# Design review: an antibody Fv against a bacterial COQ10 START domain protein

The starting design is an antibody Fv set across strands and loops of a bacterial coenzyme Q-binding protein COQ10 START domain-containing protein. All structures and binding effects here are computed, and none is measured.

Target: MYQLKRTQFIPADLKVCWDFFSNPNNLQKITPEYMRFQVLTTVPEKMYEGLMIGYTVRPVLGIKLNWLTEITHVQDQQFFVDEQRIGPYRIWHHEHHFKTVEGGVEMTDIVTYQLPLGFLGKLAHWLFVRKQLEQIFTHRFASVETLF

Starting design: VH: DVQLQESGPSLVKPSQTLSLTCSVTGDSKRINAWSWIRKFPGNRLEYMGYVDNDGDTDYNPSLKSRISITRDTSKNQYYLDLNSVTTEDTATYYCANADGEYWGQGTLVTVSA VL: DIVLTQSPATLSVTPGNSVSLSCRASQSIDNLLHWYQQKSHESPRLLIKYASTLESGIPSRFRGRGRGTRFRLSINSVETEDFGMYFCQQVRSFPFTFGGGTKLEIK

Predicted structure:
């Protein structure tokens, strides 16, 4: 079981930040282009608890992976949680927290994940999965900096 | 409010290519994948394939590379080409979004000599 | 390909009574199953997504349940407008196959 936590300050109103991140149609805008993130299902402009989002990504060597995400929790302008229903992880739980601070919003991403295959999953995590996740979140950080 | 409408010939000869167009009108900005589905005589439905907004496709293996689905985003249309048809391809053809929320009215295509 | 088997093939019911339609998958599909209604000379109509989520505008007398390989669509107090064909579709693995359908007809 592994965890990644990233915090980012955004100099914008809470509602502006929330409206951007809680709209599933904006996920592609903050995902690295090499992943070729492509939503396949119809998604609303405002997420809700129980929403299913189906998409494909190509994270390694152009290999297409199907991913189905459920939005499990939504507290307006405070947090939302997404969880993997179909995908490469045994456990994937991603919390998105938003807190008003002086001058803007503090956004915190907390990803709790577990790889399949026991000790082979530990080896894959050591070799590249952790680094790839960090690259994705570094790109997300940079994208957010240019959008706000 | 999204509307889909199929168009194309209702009769095609064996060995020819069946070509259909789906025209999409209304607010389609939330639709991300565009599919073709057919219903055979006897009420059997077959998912033929889809094309996504990047132009990537998945096709039912049963169609043995006879199928091509393409989009023209400037016209808000997408197309089905099915090569080398036989009488077994006689069916009602529907265009639909990949989730099945919006369907065209369907068009019957008969393959006959 | 994942095979969906619907039963019964035909179900006769008097309006006002309740019915349950079955869909069985050849392998586990979690809850990744949709239900459609198709009346004569109409296109399929999505009723239920992901086994149990009722589509907007669908009457609450429709209810879906199931996970794994066994799924049911229930109609509480069947109305005359409910007669027609019902199809299940799995959305776990491409190609997204359909069941053979159940015809709901007046007794």
């Amino acid at each position: 079981m592994y965890q990644l936590k990233r915090t980012q300050f955004i100099p914008a109103d809470l509602k502006v930040c929330w409206d951007f991140f809680s709209n599933p149609n904006n996920l592609q805008k903050i995902t690295p282009e090499y992943m070729r993130f492509q939503v396949l299902t119809t998604v609303p402009e405002k997420m809700y608890e129980g929403l299913m989002i189906g998409y494909t990504v190509r994270p390694v060597l152009g290999i297409k992976l199907n991913w189905l995400t459920e939005i499990t929790h939504v507290q307006d302008q405070q947090f939302f949680v997404d969880e993997q229903r179909i995908g490469p992880y045994r456990i994937w739980h991603h919390e998105h927290h938003f807190k008003t601070v002086e001058g803007g919003v503090e956004m915190t991403d907390i990803v709790t994940y577990q790889l399949p295959l026991g000790f082979l999953g530990k080896l894959a995590h050591w070799l590249f999965v952790r680094k790839q996740l960090e690259q994705i979140f570094t790109h997300r950080f940079a994208s957010v900096e240019t959008l706000f | 409010d999204v509307q889909l409408q199929e168009s194309g010939p209702s009769l095609v000869k064996p060995s020819q290519t069946l070509s259909l167009t789906c025209s999409v009108t209304g607010d389609s900005k939330r639709i991300n994948a565009w599919s073709w589905i057919r219903k055979f005589p006897g009420n059997r439905l077959e998912y033929m394939g889809y094309v996504d907004n990047d132009g990537d496709t998945d096709y039912n293996p049963s169609l043995k590379s006879r199928i091509s689905i393409t989009r023209d985003t400037s016209k808000n249309q997408y197309y089905l080409d099915l090569n080398s048809v036989t009488t077994e391809d006689t069916a009602t053809y529907y265009c639909a979004n990949a989730d099945g929320e919006y369907w065209g009215q369907g068009t019957l295509v008969t393959v006959s000599a | 390909d994942i095979v969906l088997t619907q039963s019964p093939a035909t179900l006769s019911v008097t309006p006002g009574n309740s019915v349950s339609l079955s869909c069985r998958a050849s392998q586990s599909i979690d809850n990744l199953l949709h239900w459609y209604q198709q009346k004569s000379h109409e296109s399929p109509r999505l009723l239920i997504k992901y086994a149990s989520t009722l589509e907007s505008g669908i009457p609450s007398r429709f209810r879906g349940r199931g996970r794994g390989t066994r799924f049911r669509l229930s109609i509480n107090s069947v109305e005359t407008e409910d007669f027609g064909m019902y199809f299940c579709q799995q959305v776990r693995s491409f190609p997204f196959t359909f069941g053979g359908g159940t015809k709901l007809e007046i007794k």

Binder residues carry H: or L: for the heavy or light chain, and target residues have no prefix. Numbering is sequential along each chain, not by an antibody scheme.

The heavy chain covers the target loop from Q38 to T42. H:N32, H:A33 and H:Y50 gather around L40, while H:N97, H:D99 and H:E101 hydrogen bond to T42. In CDR-H2, H:D56 pairs with R36 and R58, and H:D58 with K64. The light chain lies over the strands, with L:Y50 on M52, L:L32 on L68 and I86, and L:D30 in a salt bridge with R85.

Each mutant is made from, and compared with, the working design, meaning the best one so far.

## H:D99P

H:D99, in CDR-H3, rests against T41 and hydrogen bonds to the T42 backbone. The proline variant is thought to leave this binder less able to bind the target, and it is set aside.

The mutant cannot be placed reliably on the target, so its contacts are unknown. Proline has no polar side chain and restricts the backbone, either of which could unsettle this loop.

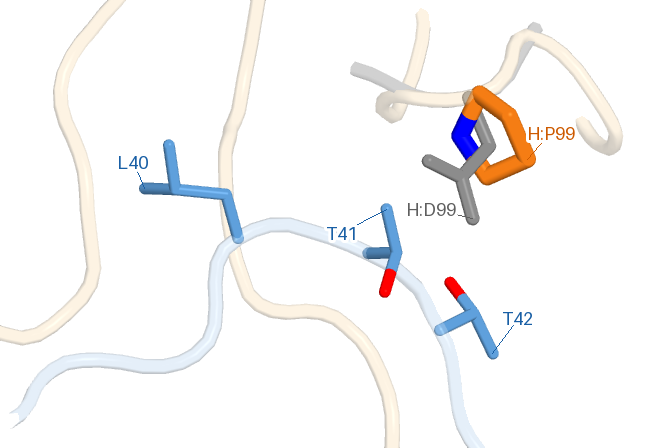
H:D99P laid onto the earlier design's pose near L40, T41 and T42, with the old side chain gray, the new one orange and target residues blue. Only one of the repeated predictions is pictured each time, with dashes for its possible hydrogen bonds; the text follows the consensus of the predictions, so the two can differ.

## H:A98F

The neighboring H:A98 only grazes L40. According to the prediction, phenylalanine here makes the binder far better at holding the target, and H:A98F enters the working design.

The ring lies against L40 and T41, probably covering nonpolar surface that a methyl group cannot reach. H:E101 loses its packing against T42, apparently at little cost.

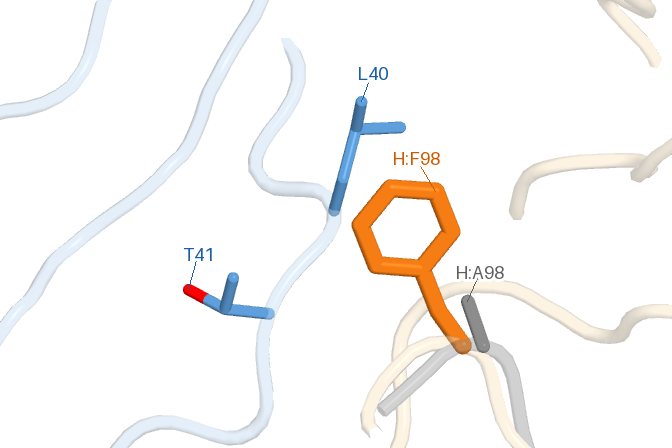
H:A98F with target residues L40 and T41.

## H:D54T, L:L32M and L:Y50W

H:D54 in CDR-H2 touches Q38, L:L32 in CDR-L1 touches L68 and I86, and L:Y50 in CDR-L2 touches M52. On this prediction, the three edits together would make binding about the same, so none is kept.

Threonine still meets Q38, methionine additionally reaches R85, and tryptophan extends to L68. The wider contact brings no net benefit, though opposing effects could be cancelling.

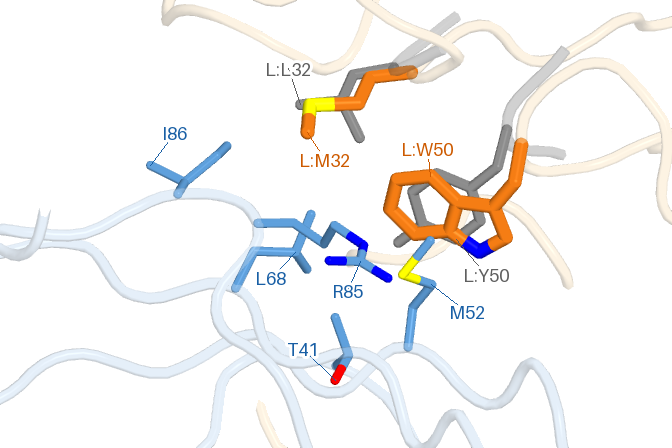
L:L32M and L:Y50W with target residues T41, M52, L68, R85 and I86.

## H:I31N and H:D54G

H:I31 in CDR-H1 brushes T42, and H:D54 sits against Q38. This pair is predicted to improve affinity for the target, and both edits are carried forward.

H:N31 hydrogen bonds to T42, and the H:G54 backbone to Q38. H:R30 gains a backbone-to-backbone bond with V43, while the H:D58 salt bridge with K64 goes. An amide plausibly suits the threonine hydroxyl better than isoleucine does, and glycine may let CDR-H2 turn more freely, but neither edit is tested alone.

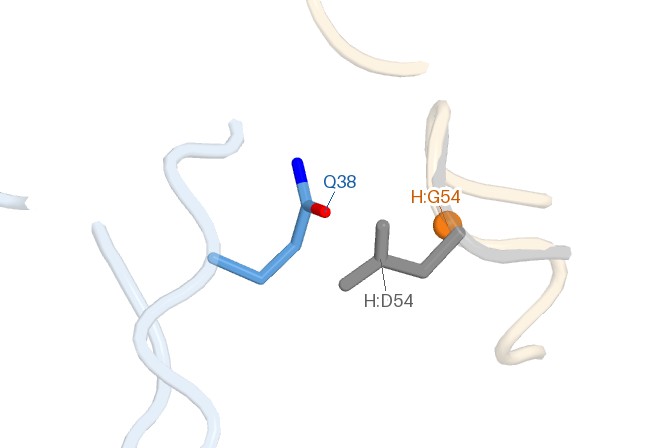
H:D54G with target residue Q38.

## H:R30V and L:V91F

Besides its backbone bond to V43, H:R30 lies along E45 and forms a salt bridge with it. L:V91, in CDR-L3, is at the fringe of I86. The mutant is worth a look because it is expected to impair binding, and it is dropped.

H:V30 keeps the backbone bond and touches T42 and V43, but gives up E45. L:F91 still only skims I86, and the H:D58 bridge to K64 returns. The lost E45 pairing may contribute, as may a ring that adds bulk without useful contact.

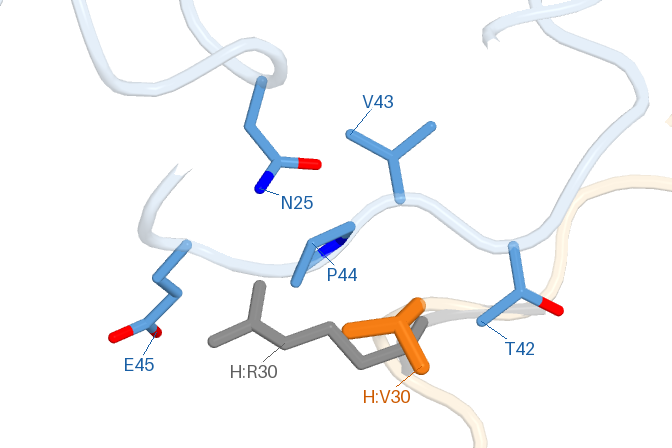
H:R30V with target residues N25, T42, V43, P44 and E45.

## H:N97T

H:N97 in CDR-H3 hydrogen bonds to T42. The threonine variant is thought to leave the binder about as able to bind the target, and asparagine stays.

H:T97 has no lasting target contact, and H:D99 no longer packs against T42. The bond seems dispensable, perhaps because other polar side chains also engage T42.

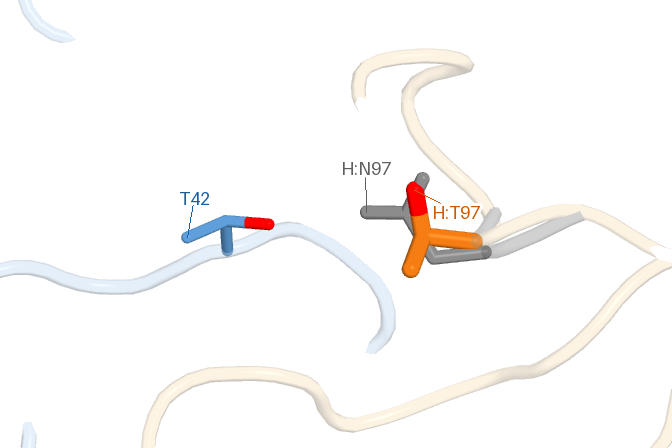
H:N97T with target residue T42.

## H:D99E

H:D99 now touches T41 and T42 and bonds to both the backbone and side chain of T42. According to the prediction, glutamate makes the binder no better or worse at holding the target, so the working design stands.

H:E99 retains the T41 contact and the bond to the T42 backbone, but loses the rest. A carboxylate that reaches this backbone may be enough, whatever the side chain's length.

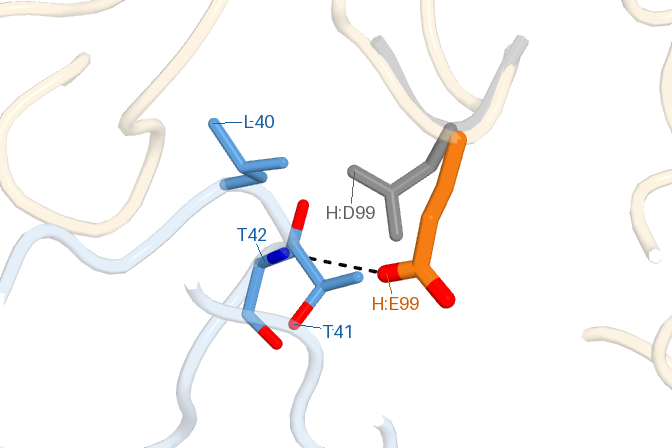
H:D99E with target residues L40, T41 and T42.

## H:D99T and L:Y50F

These edits replace the aspartate at T41 and T42 and remove the hydroxyl from the tyrosine on M52. On this prediction, they would make binding weaker, and the pair is not adopted.

H:T99 keeps only the bond to the T42 backbone. L:F50 still covers M52, and H:D58 regains its bridge to K64. Threonine is the likelier cause, since it loses both charge and contacts, although the edits are not separated.

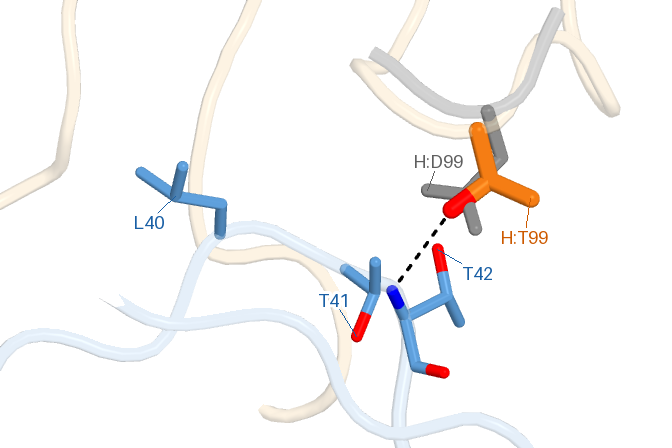
H:D99T with target residues L40, T41 and T42.

## L:Y50F, L:V91W and L:P95L

L:Y50 lies on M52, L:V91 just reaches I86, and L:P95 in CDR-L3 has no consistent target contact. Affinity is predicted to improve with these edits, and all three join the working design.

L:W91 reaches T41, L:F50 stays on M52, and L:L95 remains out of contact. Elsewhere, the H:T57 backbone bonds to K64 and L:N31 bonds to R85. However, L:R92 loses its packing against I86, and framework residue L:R67 comes close to the like-charged R85. The large indole may fill space beside T41, and leucine may reshape CDR-L3, but the gain belongs to the set.

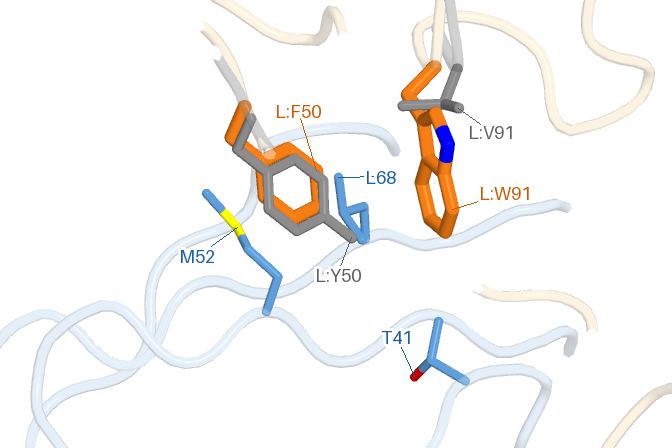
L:Y50F and L:V91W with target residues T41, M52 and L68.

## H:T57S

H:T57 in CDR-H2 bonds to K64 through its backbone. This edit merits a look because it hardly moves predicted binding, and threonine is retained.

H:S57 makes only glancing contact with K64, which suggests the backbone bond contributes little.

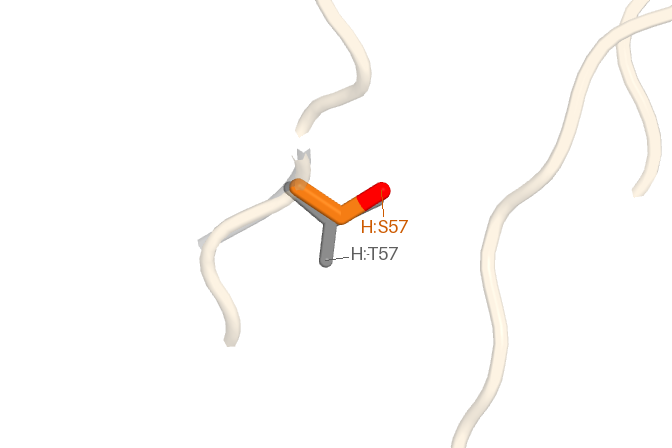
H:T57S, with no target residue close enough to be drawn.

## H:Y50S, L:L32V and L:F94Y

H:Y50 in CDR-H2 covers L40 and hydrogen bonds to K64. L:L32 touches L68 and I86, and L:F94 in CDR-L3 spans L40, G54, N66, L68 and I86. The triple mutant is thought to be less able to bind the target, and it is discarded.

H:S50 falls out of contact, while L:V32 keeps both partners. L:Y94 holds L40 and N66 and bonds to the W67 backbone, but leaves G54, L68 and I86. L:F50 picks up L68, and both L:N31 and L:R67 lose their interactions with R85. Reduced aromatic cover of the hydrophobic patch is a likely explanation, with no single edit isolated.

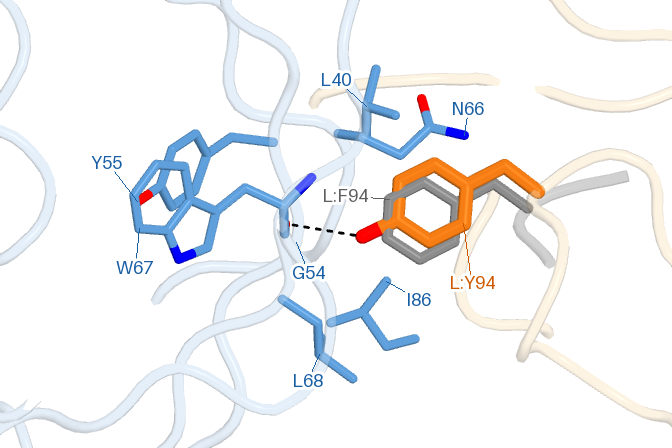
L:F94Y with target residues L40, G54, Y55, N66, W67, L68 and I86.

## H:D99K and L:L32W

H:D99 engages T41 and T42, and L:L32 sits over L68 and I86. According to the prediction, these edits make the binder far worse at holding the target, and neither is kept.

H:K99 scarcely reaches either threonine. L:W32 spreads over M52, L68, R85 and I86, yet the H:A33 backbone bond to L40, the H:R30 contact with P44 and the L:N31 bond to R85 all disappear. Lysine cannot accept hydrogen bonds as a carboxylate does, and the bulky tryptophan may shift the Fv, so either could be responsible.

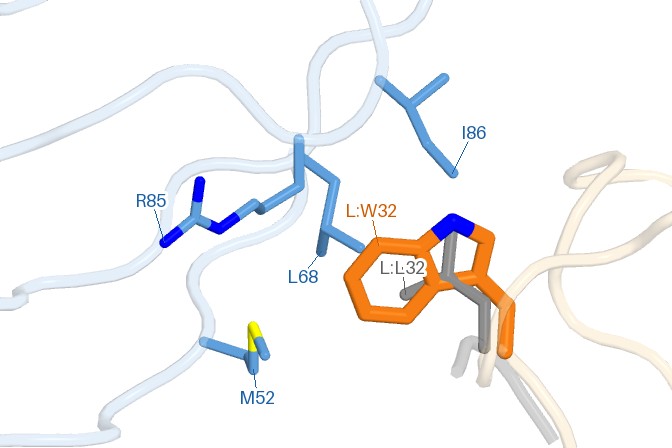
L:L32W with target residues M52, L68, R85 and I86.

## H:G54D, H:F98A and L:F50Y

H:G54 now only brushes Q38, H:F98 lies against L40 and T41, and L:F50 covers M52. All three edits restore starting residues. On this prediction, they would make binding weaker, so the working design is unchanged.

H:D54 touches Q38 again and L:Y50 stays on M52, but H:A98 only grazes L40. L:F94 also loses G54 and L68, and H:R30 loses P44. Removing the H:F98 ring probably matters most, given its effect when introduced alone.

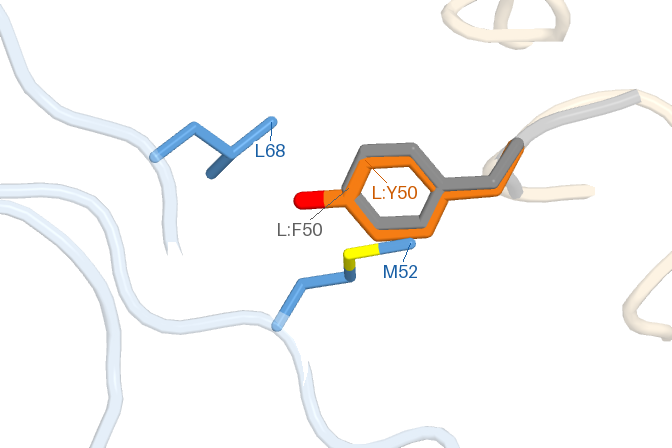
L:F50Y with target residues M52 and L68.

## H:D58S

H:D58 in CDR-H2 is by now only marginally in contact with K64. Serine is predicted to leave affinity essentially as is, and it is not carried forward.

H:S58 is equally peripheral, and H:R30 loses its P44 contact. With no salt bridge left to break, the charge here seems to matter little.

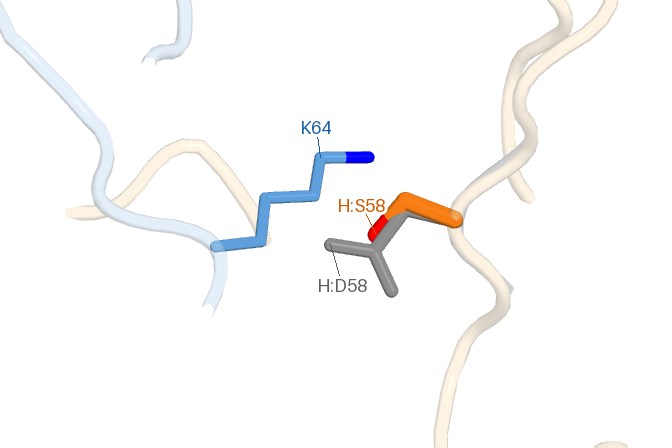
H:D58S with target residue K64.

## H:R30G and L:R92K

H:R30 bonds to V43 backbone to backbone and touches P44, while L:R92 in CDR-L3 skims I86. The pair is worth noting because it makes little difference to predicted binding, and both arginines stay.

H:G30 preserves the backbone bond, and L:K92 lightly touches R85 and I86. L:N31 loses its bond to R85, while L:R67 no longer crowds that charge. The H:R30 side chain, no longer paired with E45 in this working design, appears to add little.

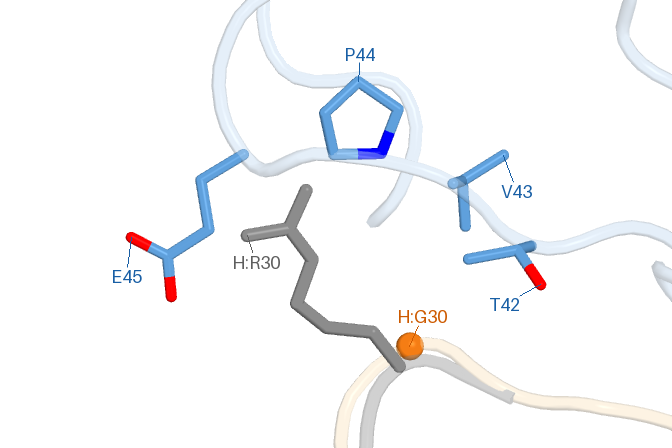
H:R30G with target residues T42, V43, P44 and E45.

## The final design

The best design carries H:I31N, H:D54G, H:A98F, L:Y50F, L:V91W and L:P95L. It is predicted to bind far better than the starting design, and its interface is modelled with confidence.

Final design: VH: DVQLQESGPSLVKPSQTLSLTCSVTGDSKRNNAWSWIRKFPGNRLEYMGYVDNGGDTDYNPSLKSRISITRDTSKNQYYLDLNSVTTEDTATYYCANFDGEYWGQGTLVTVSA VL: DIVLTQSPATLSVTPGNSVSLSCRASQSIDNLLHWYQQKSHESPRLLIKFASTLESGIPSRFRGRGRGTRFRLSINSVETEDFGMYFCQQWRSFLFTFGGGTKLEIK

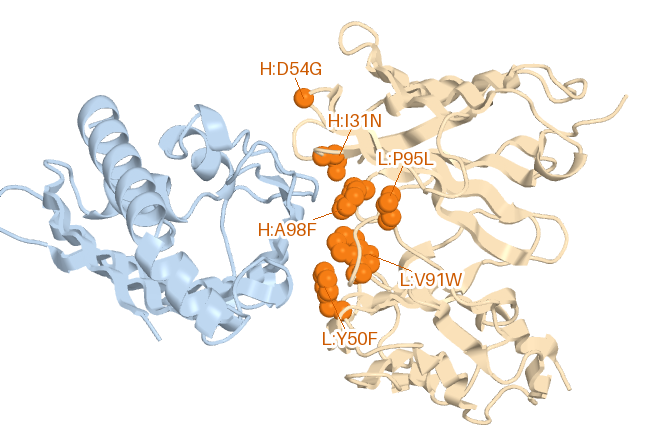
The whole final complex, with the target pale blue, the binder pale orange and side chains that differ from the start as orange spheres.

## What this target wants from a binder

The predictions favor aromatic cover of L40 and T41. Phenylalanine at H:98 has the clearest support, as the only improvement traced to a single edit. Evidence from combined edits also favors keeping H:Y50 on L40, L:F94 across L40, L68 and I86, and tryptophan at L:91 beside T41. A medium-sized nonpolar residue at L:32 suits L68 and I86, and every design has an aromatic at L:50, though its identity is unsettled.

Around T42, the predictions favor polar partners, particularly aspartate or glutamate at H:99. Asparagine at H:31 helps as a pair with glycine at H:54. The salt bridges from H:D56 to R58 and K64 and from L:D30 to R85 are present in the final model but untested. H:57, H:58 and H:97 each tolerate the small polar replacement tried.

Avoid proline at H:99 and alanine at H:98. Treat threonine or lysine at H:99, serine at H:50, tyrosine at L:94, tryptophan at L:32, and H:R30V with L:V91F as suspect, since each appears only in combinations predicted to bind less well. Touching more target residues does not by itself improve predicted binding.